A binder for this site on Ssu72, the RNA polymerase II C-terminal domain phosphatase of Schizosaccharomyces pombe, has to meet two kinds of chemistry at once. Nonpolar side chains, which favor burial, lie among charged groups and loop backbone, which need polar partners if they give up water.

The target sequence is: MAPKTNLQISVICASNQNRSMEAHNVLKNAGYQVDSFGTGSAVRLPGPSIDKPNIYQFGYPYDEIYKELEAQDSRLYTANGLLKMLDRNRRIKRAPCRWQDQDSIYNIVITCEERCYDAICEDLYRRGETLNRPVYLINVDIKDNHEEASVGGKAILDLVNKLTEAQDKLEELFPSIMADFQSNHPKLPVLYTIHFF

The starting binder, a nanobody, is: QVQLVESGGGMVQPGGSLRLSCAASGFSISDYDMSWVRRAPGKGPEWVSTILHRFNVKYYADSVKGRFTISRDNAKNTLYLQMNSLKPEDTALYYCARAYYSDDGKLVFDHWGQGTQVTVSS

Modelled complex:
Amino acid sequence: MAPKTNLQISVICASNQNRSMEAHNVLKNAGYQVDSFGTGSAVRLPGPSIDKPNIYQFGYPYDEIYKELEAQDSRLYTANGLLKMLDRNRRIKRAPCRWQDQDSIYNIVITCEERCYDAICEDLYRRGETLNRPVYLINVDIKDNHEEASVGGKAILDLVNKLTEAQDKLEELFPSIMADFQSNHPKLPVLYTIHFF
Amino acid sequence: QVQLVESGGGMVQPGGSLRLSCAASGFSISDYDMSWVRRAPGKGPEWVSTILHRFNVKYYADSVKGRFTISRDNAKNTLYLQMNSLKPEDTALYYCARAYYSDDGKLVFDHWGQGTQVTVSS
Repeated sequence: MAPKTNLQISVICASNQNRSMEAHNVLKNAGYQVDSFGTGSAVRLPGPSIDKPNIYQFGYPYDEIYKELEAQDSRLYTANGLLKMLDRNRRIKRAPCRWQDQDSIYNIVITCEERCYDAICEDLYRRGETLNRPVYLINVDIKDNHEEASVGGKAILDLVNKLTEAQDKLEELFPSIMADFQSNHPKLPVLYTIHFF
Repeated sequence: QVQLVESGGGMVQPGGSLRLSCAASGFSISDYDMSWVRRAPGKGPEWVSTILHRFNVKYYADSVKGRFTISRDNAKNTLYLQMNSLKPEDTALYYCARAYYSDDGKLVFDHWGQGTQVTVSS
């Protein structure tokens, strides 16, 4: 199937588990070319007790995490929604991926919290910004729970639809698109800049 | 500028109930793990309960499990502790604390309230 647009889109959260994968899912289903990443040092998920979080390296497959949590306590991880989330994730791609471990180029990068936004800026600076390729870096502040990720994913789809409609006029229209988006989603704080690869 | 203000303490008979509140300001409680910690007379701090901001996962100390319920209202920026079936050994100064996990996976408390007194006696 031909892609909906030539724009390359990336969606980012800390662990590439909830918020970025919900956004990845809705954008992919809408026909966009989308990748997703985390910016954290590790994949962190709640565990059976306060002192035993589940910590994985990026690159460890979602299917393996699913099987491990299911074996550990299927009832717990069904009740807190993690098994459903991991099952969705393993249908989208093999493993959580770390932004800093790759050098791909995107037209639009959407982060889900300011720490991720800052991490992207730091990494672009580390890359040297020598390619002179603009990227629209947008943060949409989405809380990391299942309900807020779902609402945030729909909002991200709405935003991407509007950015895509601008086509060749994106640079001219970007400030007005972002103002309209913030107006329509007053509970989702938005931050943005134009950065360079 | 981070402030945590506990309220709702008081004197109650064994078997009674109390609901503690912790009003937060200077940050959003939806962005942090939040805990209740208590200090009985002459004793060190004892962790009671934590609610994680991620997925609203709740943890309880064995001594309160089944009797206490932690919750939060993100719209009011307020943390709660519902305490049922209170016992004399629950008598303590109850603190609200803001928490996060350090890089090595340990829970760290970076801000505390002044506490609210709970006294369980006949």

Numbering runs sequentially along each chain, not by an antibody scheme, and residues belong to the binder unless marked as the target's. At the start, CDR2 lies against target Pro46, Leu82, Met85 and Asp144, CDR1 meets target Lys143, and residues from the framework, CDR2 and CDR3 surround target Ile50.

However believable, all structures and binding effects here are computed, not measured. Each mutant is built from and compared with the incumbent, the best design so far.

## Mutant 1

What happens on changing framework Thr50 to Tyr, where threonine rests against target Ile50? The edit is predicted to weaken binding greatly, and no reliable binding pose emerges. A tyrosine ring probably lacks room among the side chains already gathered there.

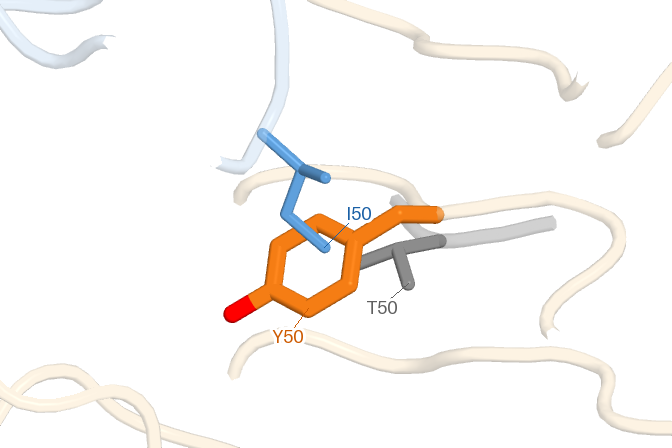
Thr50 to Tyr beside target Ile50, with the old side chain gray, the new one orange and target residues blue. These views use one predicted model apiece and draw its polar contacts as dashes; the text goes by what most predictions agree on, which may be fewer bonds.

## Mutant 2

Phe55 touches target Asn18, Pro46, Leu82, Met85 and His146, and shares a backbone hydrogen bond with target Asp144. What does Phe55 to Tyr do? It is predicted to weaken binding. The ring keeps those contacts and adds target Leu45, but elsewhere Asp31 loses its salt bridge to target Lys143, and Arg54 leaves the target Arg44 backbone while approaching target Glu113 and the like-charged Arg19. Accommodating the hydroxyl may shift the binder, a cost that a new bond from Tyr32 to target Arg115 apparently cannot cover.

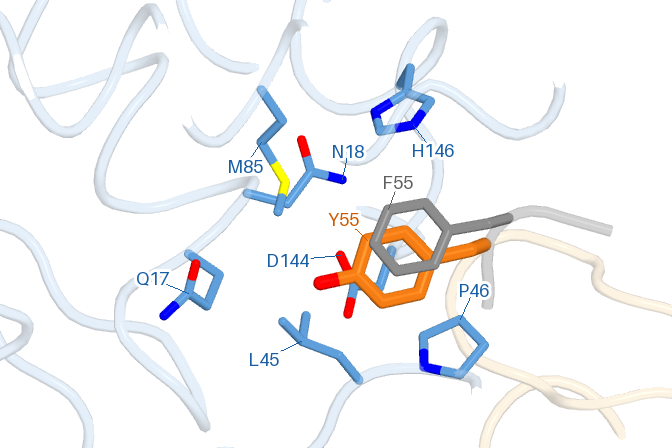
Phe55 to Tyr among target Asn18, Leu45, Pro46, Met85 and His146.

## Mutant 3

How does Phe55 to Asn fare, with a small amide replacing the ring beside target Leu82 and Met85? It is predicted to be severely damaging, and the binder's placement becomes uncertain. Asparagine is probably too short and polar for these neighbors.

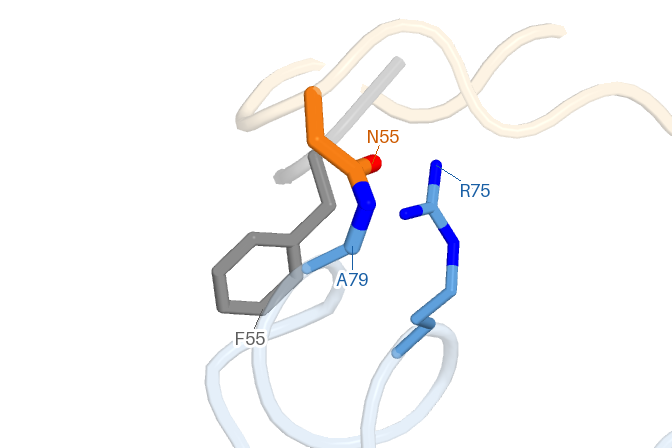
Phe55 to Asn, with the old binder laid onto the new pose, near target Arg75 and Ala79.

## Mutant 4

What follows from Arg54 to Ile, Phe55 to Gly and Ser102 to Asp? Arg54 forms a salt bridge with target Asp144 and hydrogen-bonds to the target Arg44 backbone, Phe55 covers the nonpolar patch around target Leu82, and Ser102 grazes target Arg44. The set is predicted to weaken binding sharply, leaving no dependable pose. Losing the ring is a plausible cause, but the edits are not separated here.

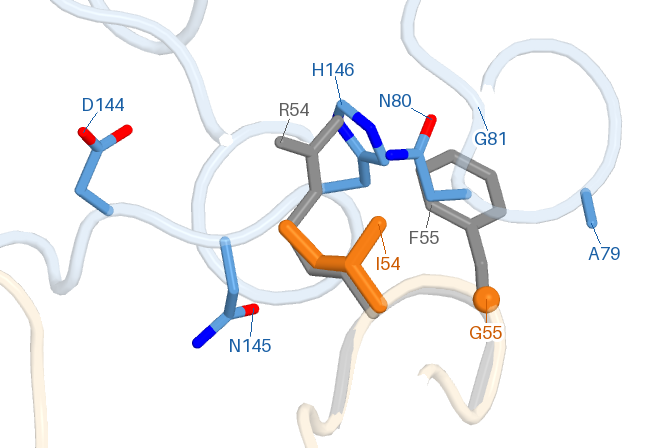
Phe55 to Gly and Arg54 to Ile near target Asn80 and Asp144, with the old binder superposed on the new pose.

## Mutant 5

Thr50 and Tyr101 both touch target Ile50, Tyr101 also bonding to its backbone, while Arg54 pairs with target Asp144. What about Thr50 to Tyr, Arg54 to Tyr and Tyr101 to Gln? Together they are predicted to be highly damaging. No contacts can be trusted, and Tyr50, already costly alone, may be explanation enough.

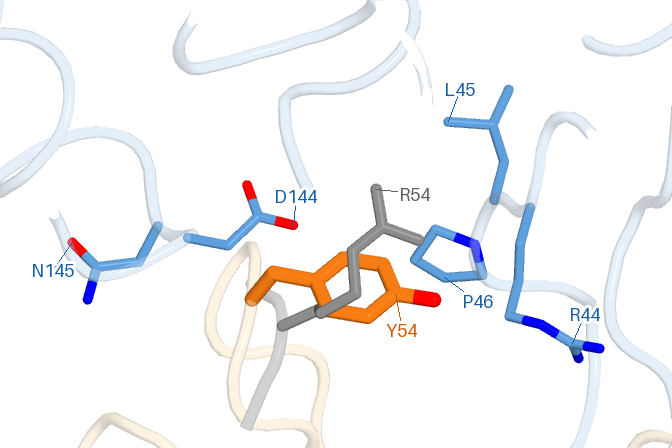
Arg54 to Tyr near target Arg44, Pro46 and Asp144.

## Mutant 6

How do Ile29 to Val, Arg54 to Ile and Phe55 to Gly combine? Ile29 has no lasting target contact, whereas the other two both hold target Asp144. Much weaker binding is predicted, with no settled pose. The CDR2 edits shared with mutant 4 are the likeliest cause.

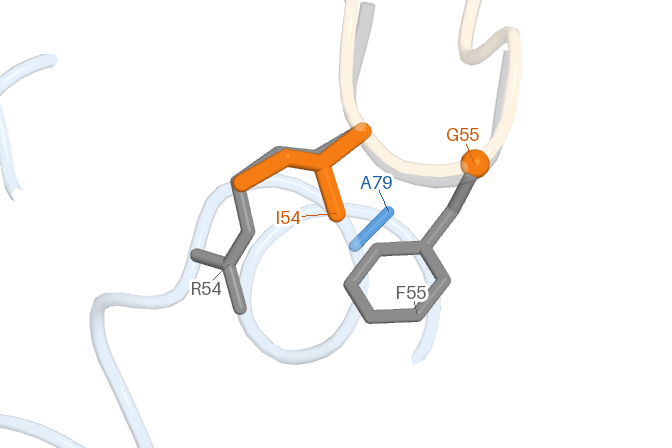
Phe55 to Gly and Arg54 to Ile with target Ala79, the old binder overlaid on the new pose.

## Mutant 7

What does Phe55 to Gly do alone, removing the ring that meets target Pro46, Leu82 and Met85? It is predicted to weaken binding drastically, and the binder finds no clear position. This edit could therefore account for mutants 4 and 6, presumably through lost nonpolar contact and a floppier loop.

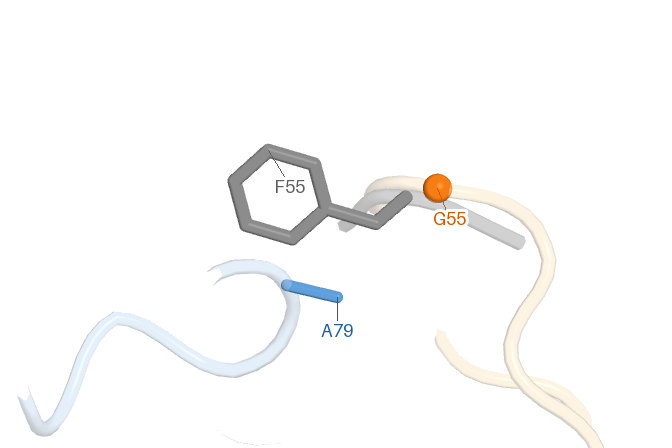
Phe55 to Gly with target Ala79, the old binder laid onto the new pose.

## Mutant 8

And Phe55 to Gln, which offers a longer amide than asparagine to the same nonpolar patch? This too is predicted to be very damaging, without a trustworthy pose. Length alone seems no substitute for hydrophobic character.

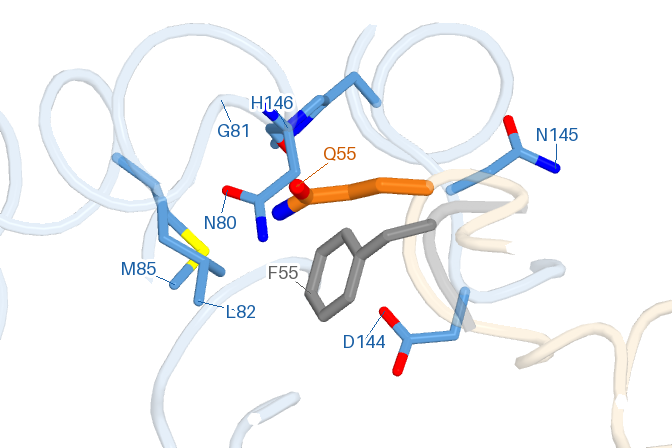
Phe55 to Gln near target Leu82, Met85 and Asp144.

## Mutant 9

Arg54 links target Asp144 and the target Arg44 backbone, so what comes of Arg54 to Gly? A large loss of binding is predicted, and the pose is unresolved. Glycine supplies no side chain to replace those contacts and may also loosen CDR2.

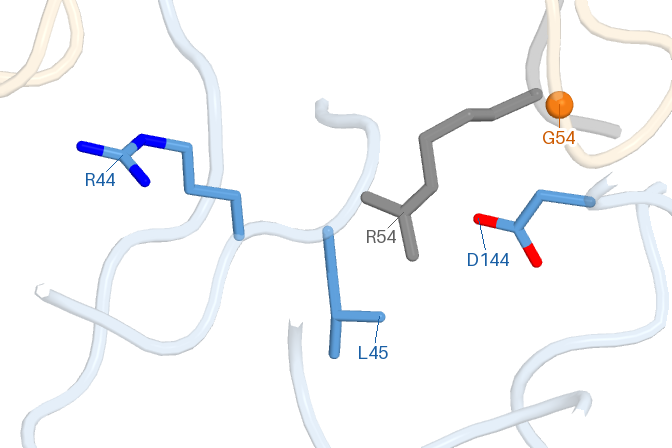
Arg54 to Gly beside target Arg44, Leu45 and Asp144.

## Mutant 10

What is the effect of Ser102 to Gly in CDR3, where serine just brushes target Arg44? The edit is predicted to be tolerated, with binding about unchanged, and is not carried forward. Glycine keeps the same faint contact, suggesting that the serine contributes little. The salt bridge from Arg54 to target Asp144 disappears, so it may be dispensable too.

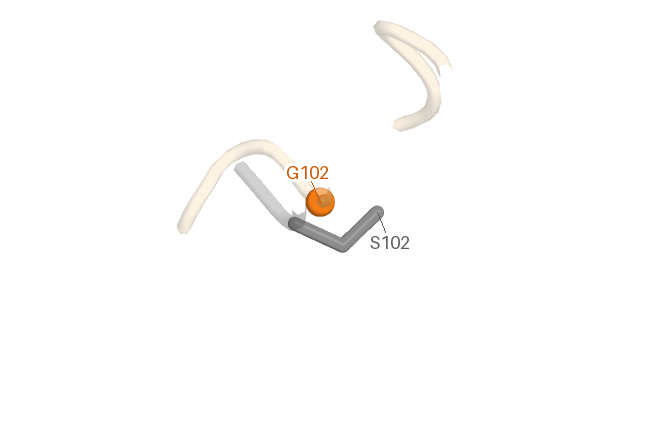
Ser102 to Gly, with no target residue near enough to draw.

## Mutant 11

Gly105 lightly touches target Pro53. How does the binder respond to Gly105 to Phe? The edit is predicted to weaken binding severely. With no reliable pose the cause is uncertain, but the ring may be too bulky for this part of CDR3.

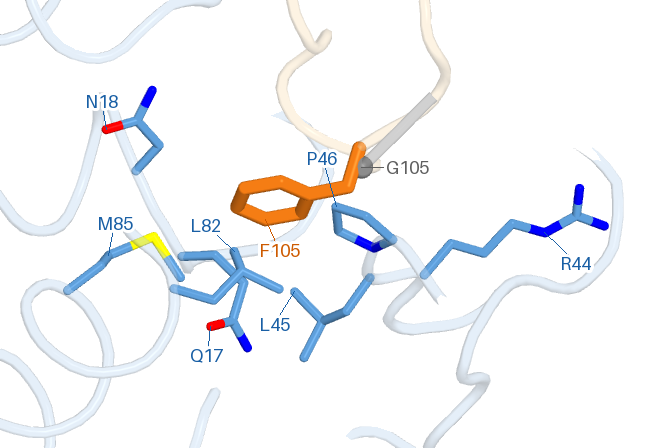
Gly105 to Phe near target Arg44, Pro46 and Leu82, with the old binder superposed on the new pose.

## Mutant 12

What happens when Arg54 to Tyr alone replaces the charged partner of target Asp144? It is predicted to be damaging. Tyr54 lies against target Pro46 and Asp144 without arginine's polar bonds; Phe55 also loses its backbone bond to target Asp144, and Ser30 its contact with target Lys143. The new packing apparently does not repay these losses.

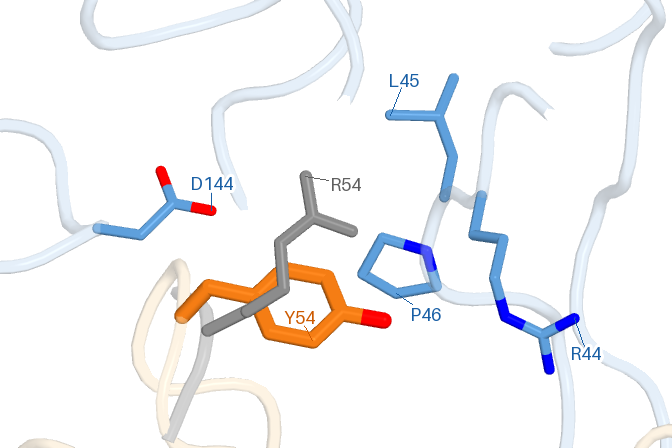
Arg54 to Tyr beside target Arg44, Leu45, Pro46 and Asp144.

## Mutant 13

Ser30 touches target Lys143, Leu52 and Val57 meet target Pro46, and Arg54 pairs with target Asp144. What results from Ser30 to Asp, Leu52 to Trp, Arg54 to Lys and Val57 to Tyr? The combination is predicted to weaken binding greatly and yields no convincing pose. Two large rings may crowd target Pro46, though neither is tested alone.

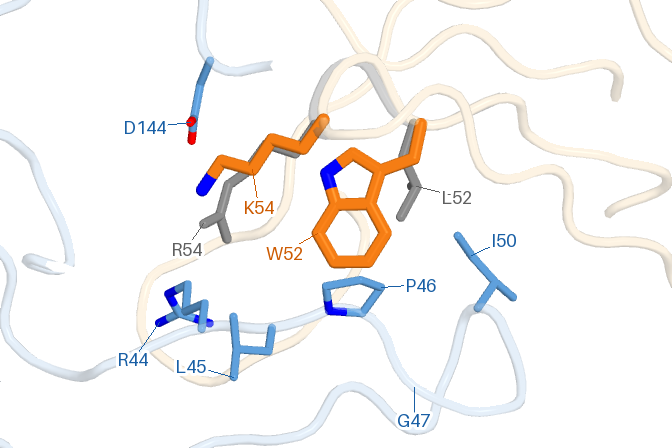
Arg54 to Lys and Leu52 to Trp near target Pro46, Ile50 and Asp144.

## Mutant 14

How do Ser28 to Thr, Arg54 to Gly and Lys58 to Ile fare? Ser28 skims target Lys143, Arg54 bonds to target Arg44 and Asp144, and Lys58 has no steady partner. The set is predicted to be damaging. Gly54 scarcely reaches the target, and Phe55 loses target Asn18 and Met85. New contacts from His53, Ser102 and Asp103 to target Asp144, Arg44 and Ser41, respectively, may explain why the loss is milder than with Gly54 alone.

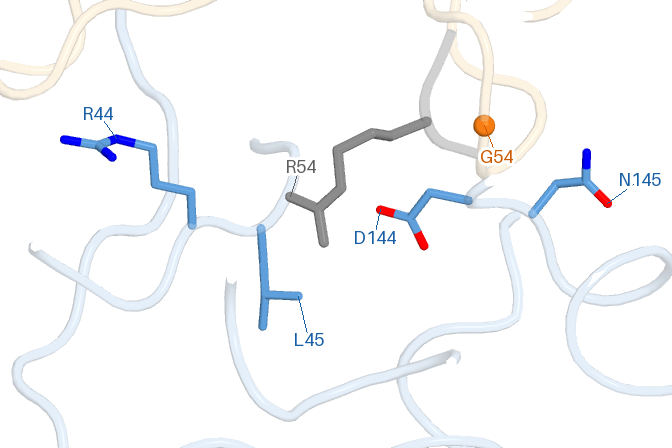
Arg54 to Gly near target Arg44, Asp144 and Asn145.

## Mutant 15

What about Asp33 to Ser, Arg54 to Gly, Lys58 to Leu and Ala99 to Ser? Of these, only Arg54 steadily contacts the target, at its Arg44 and Asp144. Binding is predicted to weaken sharply, and the pose is indeterminate. Gly54 could suffice, as in mutant 9. The starting design remains the incumbent.

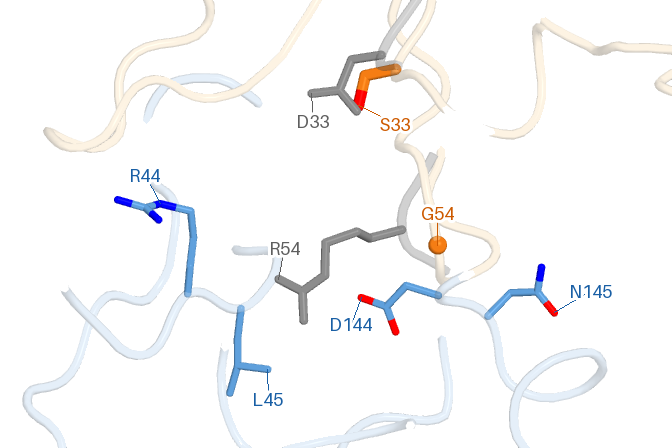
Arg54 to Gly and Asp33 to Ser, with target Arg44, Leu45 and Asp144.

## Mutant 16

What does Arg54 to Phe do, putting a plain ring where arginine bonds to target Arg44 and Asp144? It is predicted to strengthen binding greatly, and this mutant becomes the incumbent. Phe54 nestles against target Leu45, Pro46, Leu82 and Met85 while still touching target Asp144. Phe55 shifts, trading target Pro46 and His146 for target Gly81 and Asn145.

Burying this nonpolar patch appears to be worth more than arginine's polar bonds. Tyr54 does not make the same contacts, perhaps because its hydroxyl is costly to bury there.

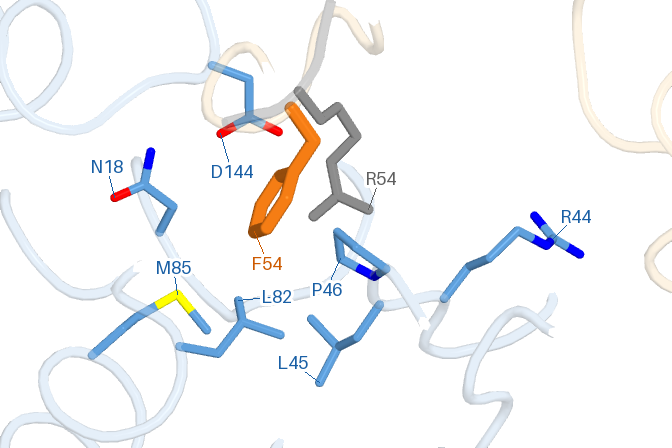
Arg54 to Phe among target Leu45, Pro46, Leu82, Met85 and Asp144.

## Mutant 17

With Phe54 in place, what comes of Asp31 to Ser, His53 to Glu and Gly105 to Asn? Asp31 forms a salt bridge with target Lys143, His53 grazes target Asp144, and Gly105 brushes target Pro53 and Ile55. The trio is predicted to be slightly advantageous, and all three are carried forward.

Ser31 gives up the salt bridge, but Glu53 hydrogen-bonds to the target Asp144 backbone, and Asn105 bonds to target Arg44 while resting on target Ile55. These gains may narrowly outweigh the loss, though no single edit can be credited.

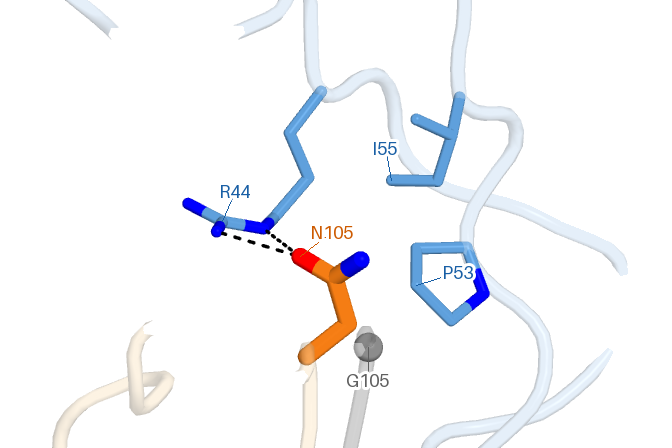
Gly105 to Asn beside target Arg44, Pro53 and Ile55.

## Mutant 18

How do Phe55 to Leu, Asn56 to Asp, Ser102 to Asp and Leu107 to Phe fare together? Phe55 now touches target Asn18, Gly81, Leu82, Met85 and Asn145; Asn56 has no steady contact, Ser102 skims target Arg44, and Leu107 meets target Ile50. The set is predicted to strengthen binding slightly and is kept.

Leu55 retains target Asn18, Asn145 and the backbone bond to target Asp144, Phe107 stays on target Ile50, and the new aspartates make little or no contact. Val57 gains target Asn80, while Glu53 loses its hydrogen bond. Leucine may suffice because Phe54 now covers target Leu82 and Met85, but the contacts do not identify the source of the gain.

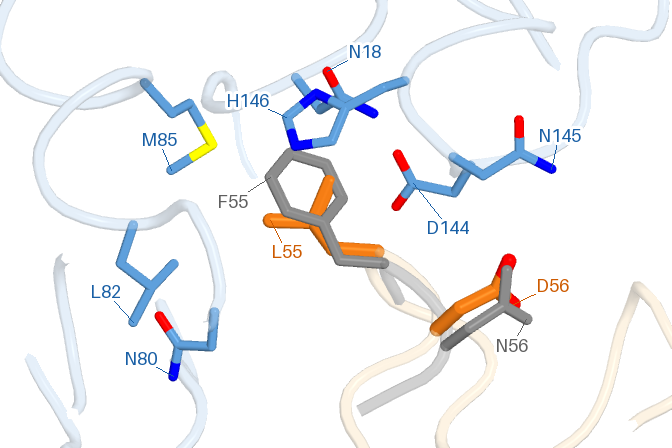
Phe55 to Leu and Asn56 to Asp near target Asn18, Asn80, Asp144 and Asn145.

## What this target wants

Mutant 18 is the best design overall, predicted to bind far better than the start: QVQLVESGGGMVQPGGSLRLSCAASGFSISSYDMSWVRRAPGKGPEWVSTILEFLDVKYYADSVKGRFTISRDNAKNTLYLQMNSLKPEDTALYYCARAYYDDDNKFVFDHWGQGTQVTVSS

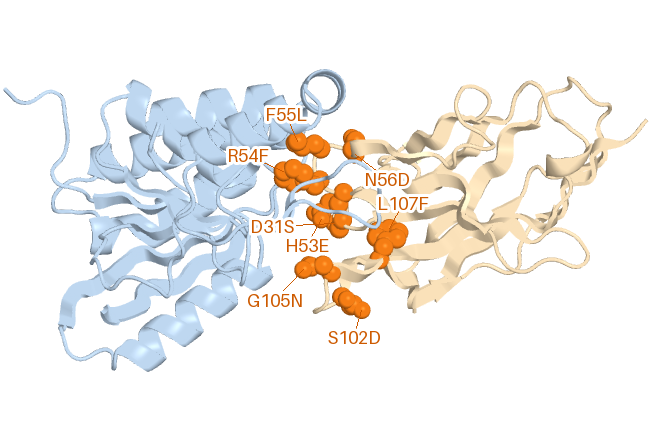
The whole final complex, with the target pale blue, the binder pale orange and side chains that differ from the start as orange spheres.

Above all, the predictions favor phenylalanine at binder position 54, covering target Leu45, Pro46, Leu82 and Met85. Position 55 favors a sizable hydrophobic side chain, with its backbone bonded to target Asp144: phenylalanine serves, as does leucine in the final combination.

A second cluster, Trp47, Thr50, Tyr59, Tyr101 and leucine or phenylalanine at 107, encloses target Ile50, with both tyrosines hydrogen-bonding to target backbone. Leu52 and Val57 stay against target Pro46. Polar Ser31 and Asn105 hydrogen-bond to target Lys143 and Arg44 in the final model, though their individual value is untested.

The predictions argue against glycine or tyrosine at 54 and 55, amides at 55, and large rings at 50 or 105. They favor covering the target's nonpolar surface and pairing with its backbone, even at the expense of the starting salt bridges.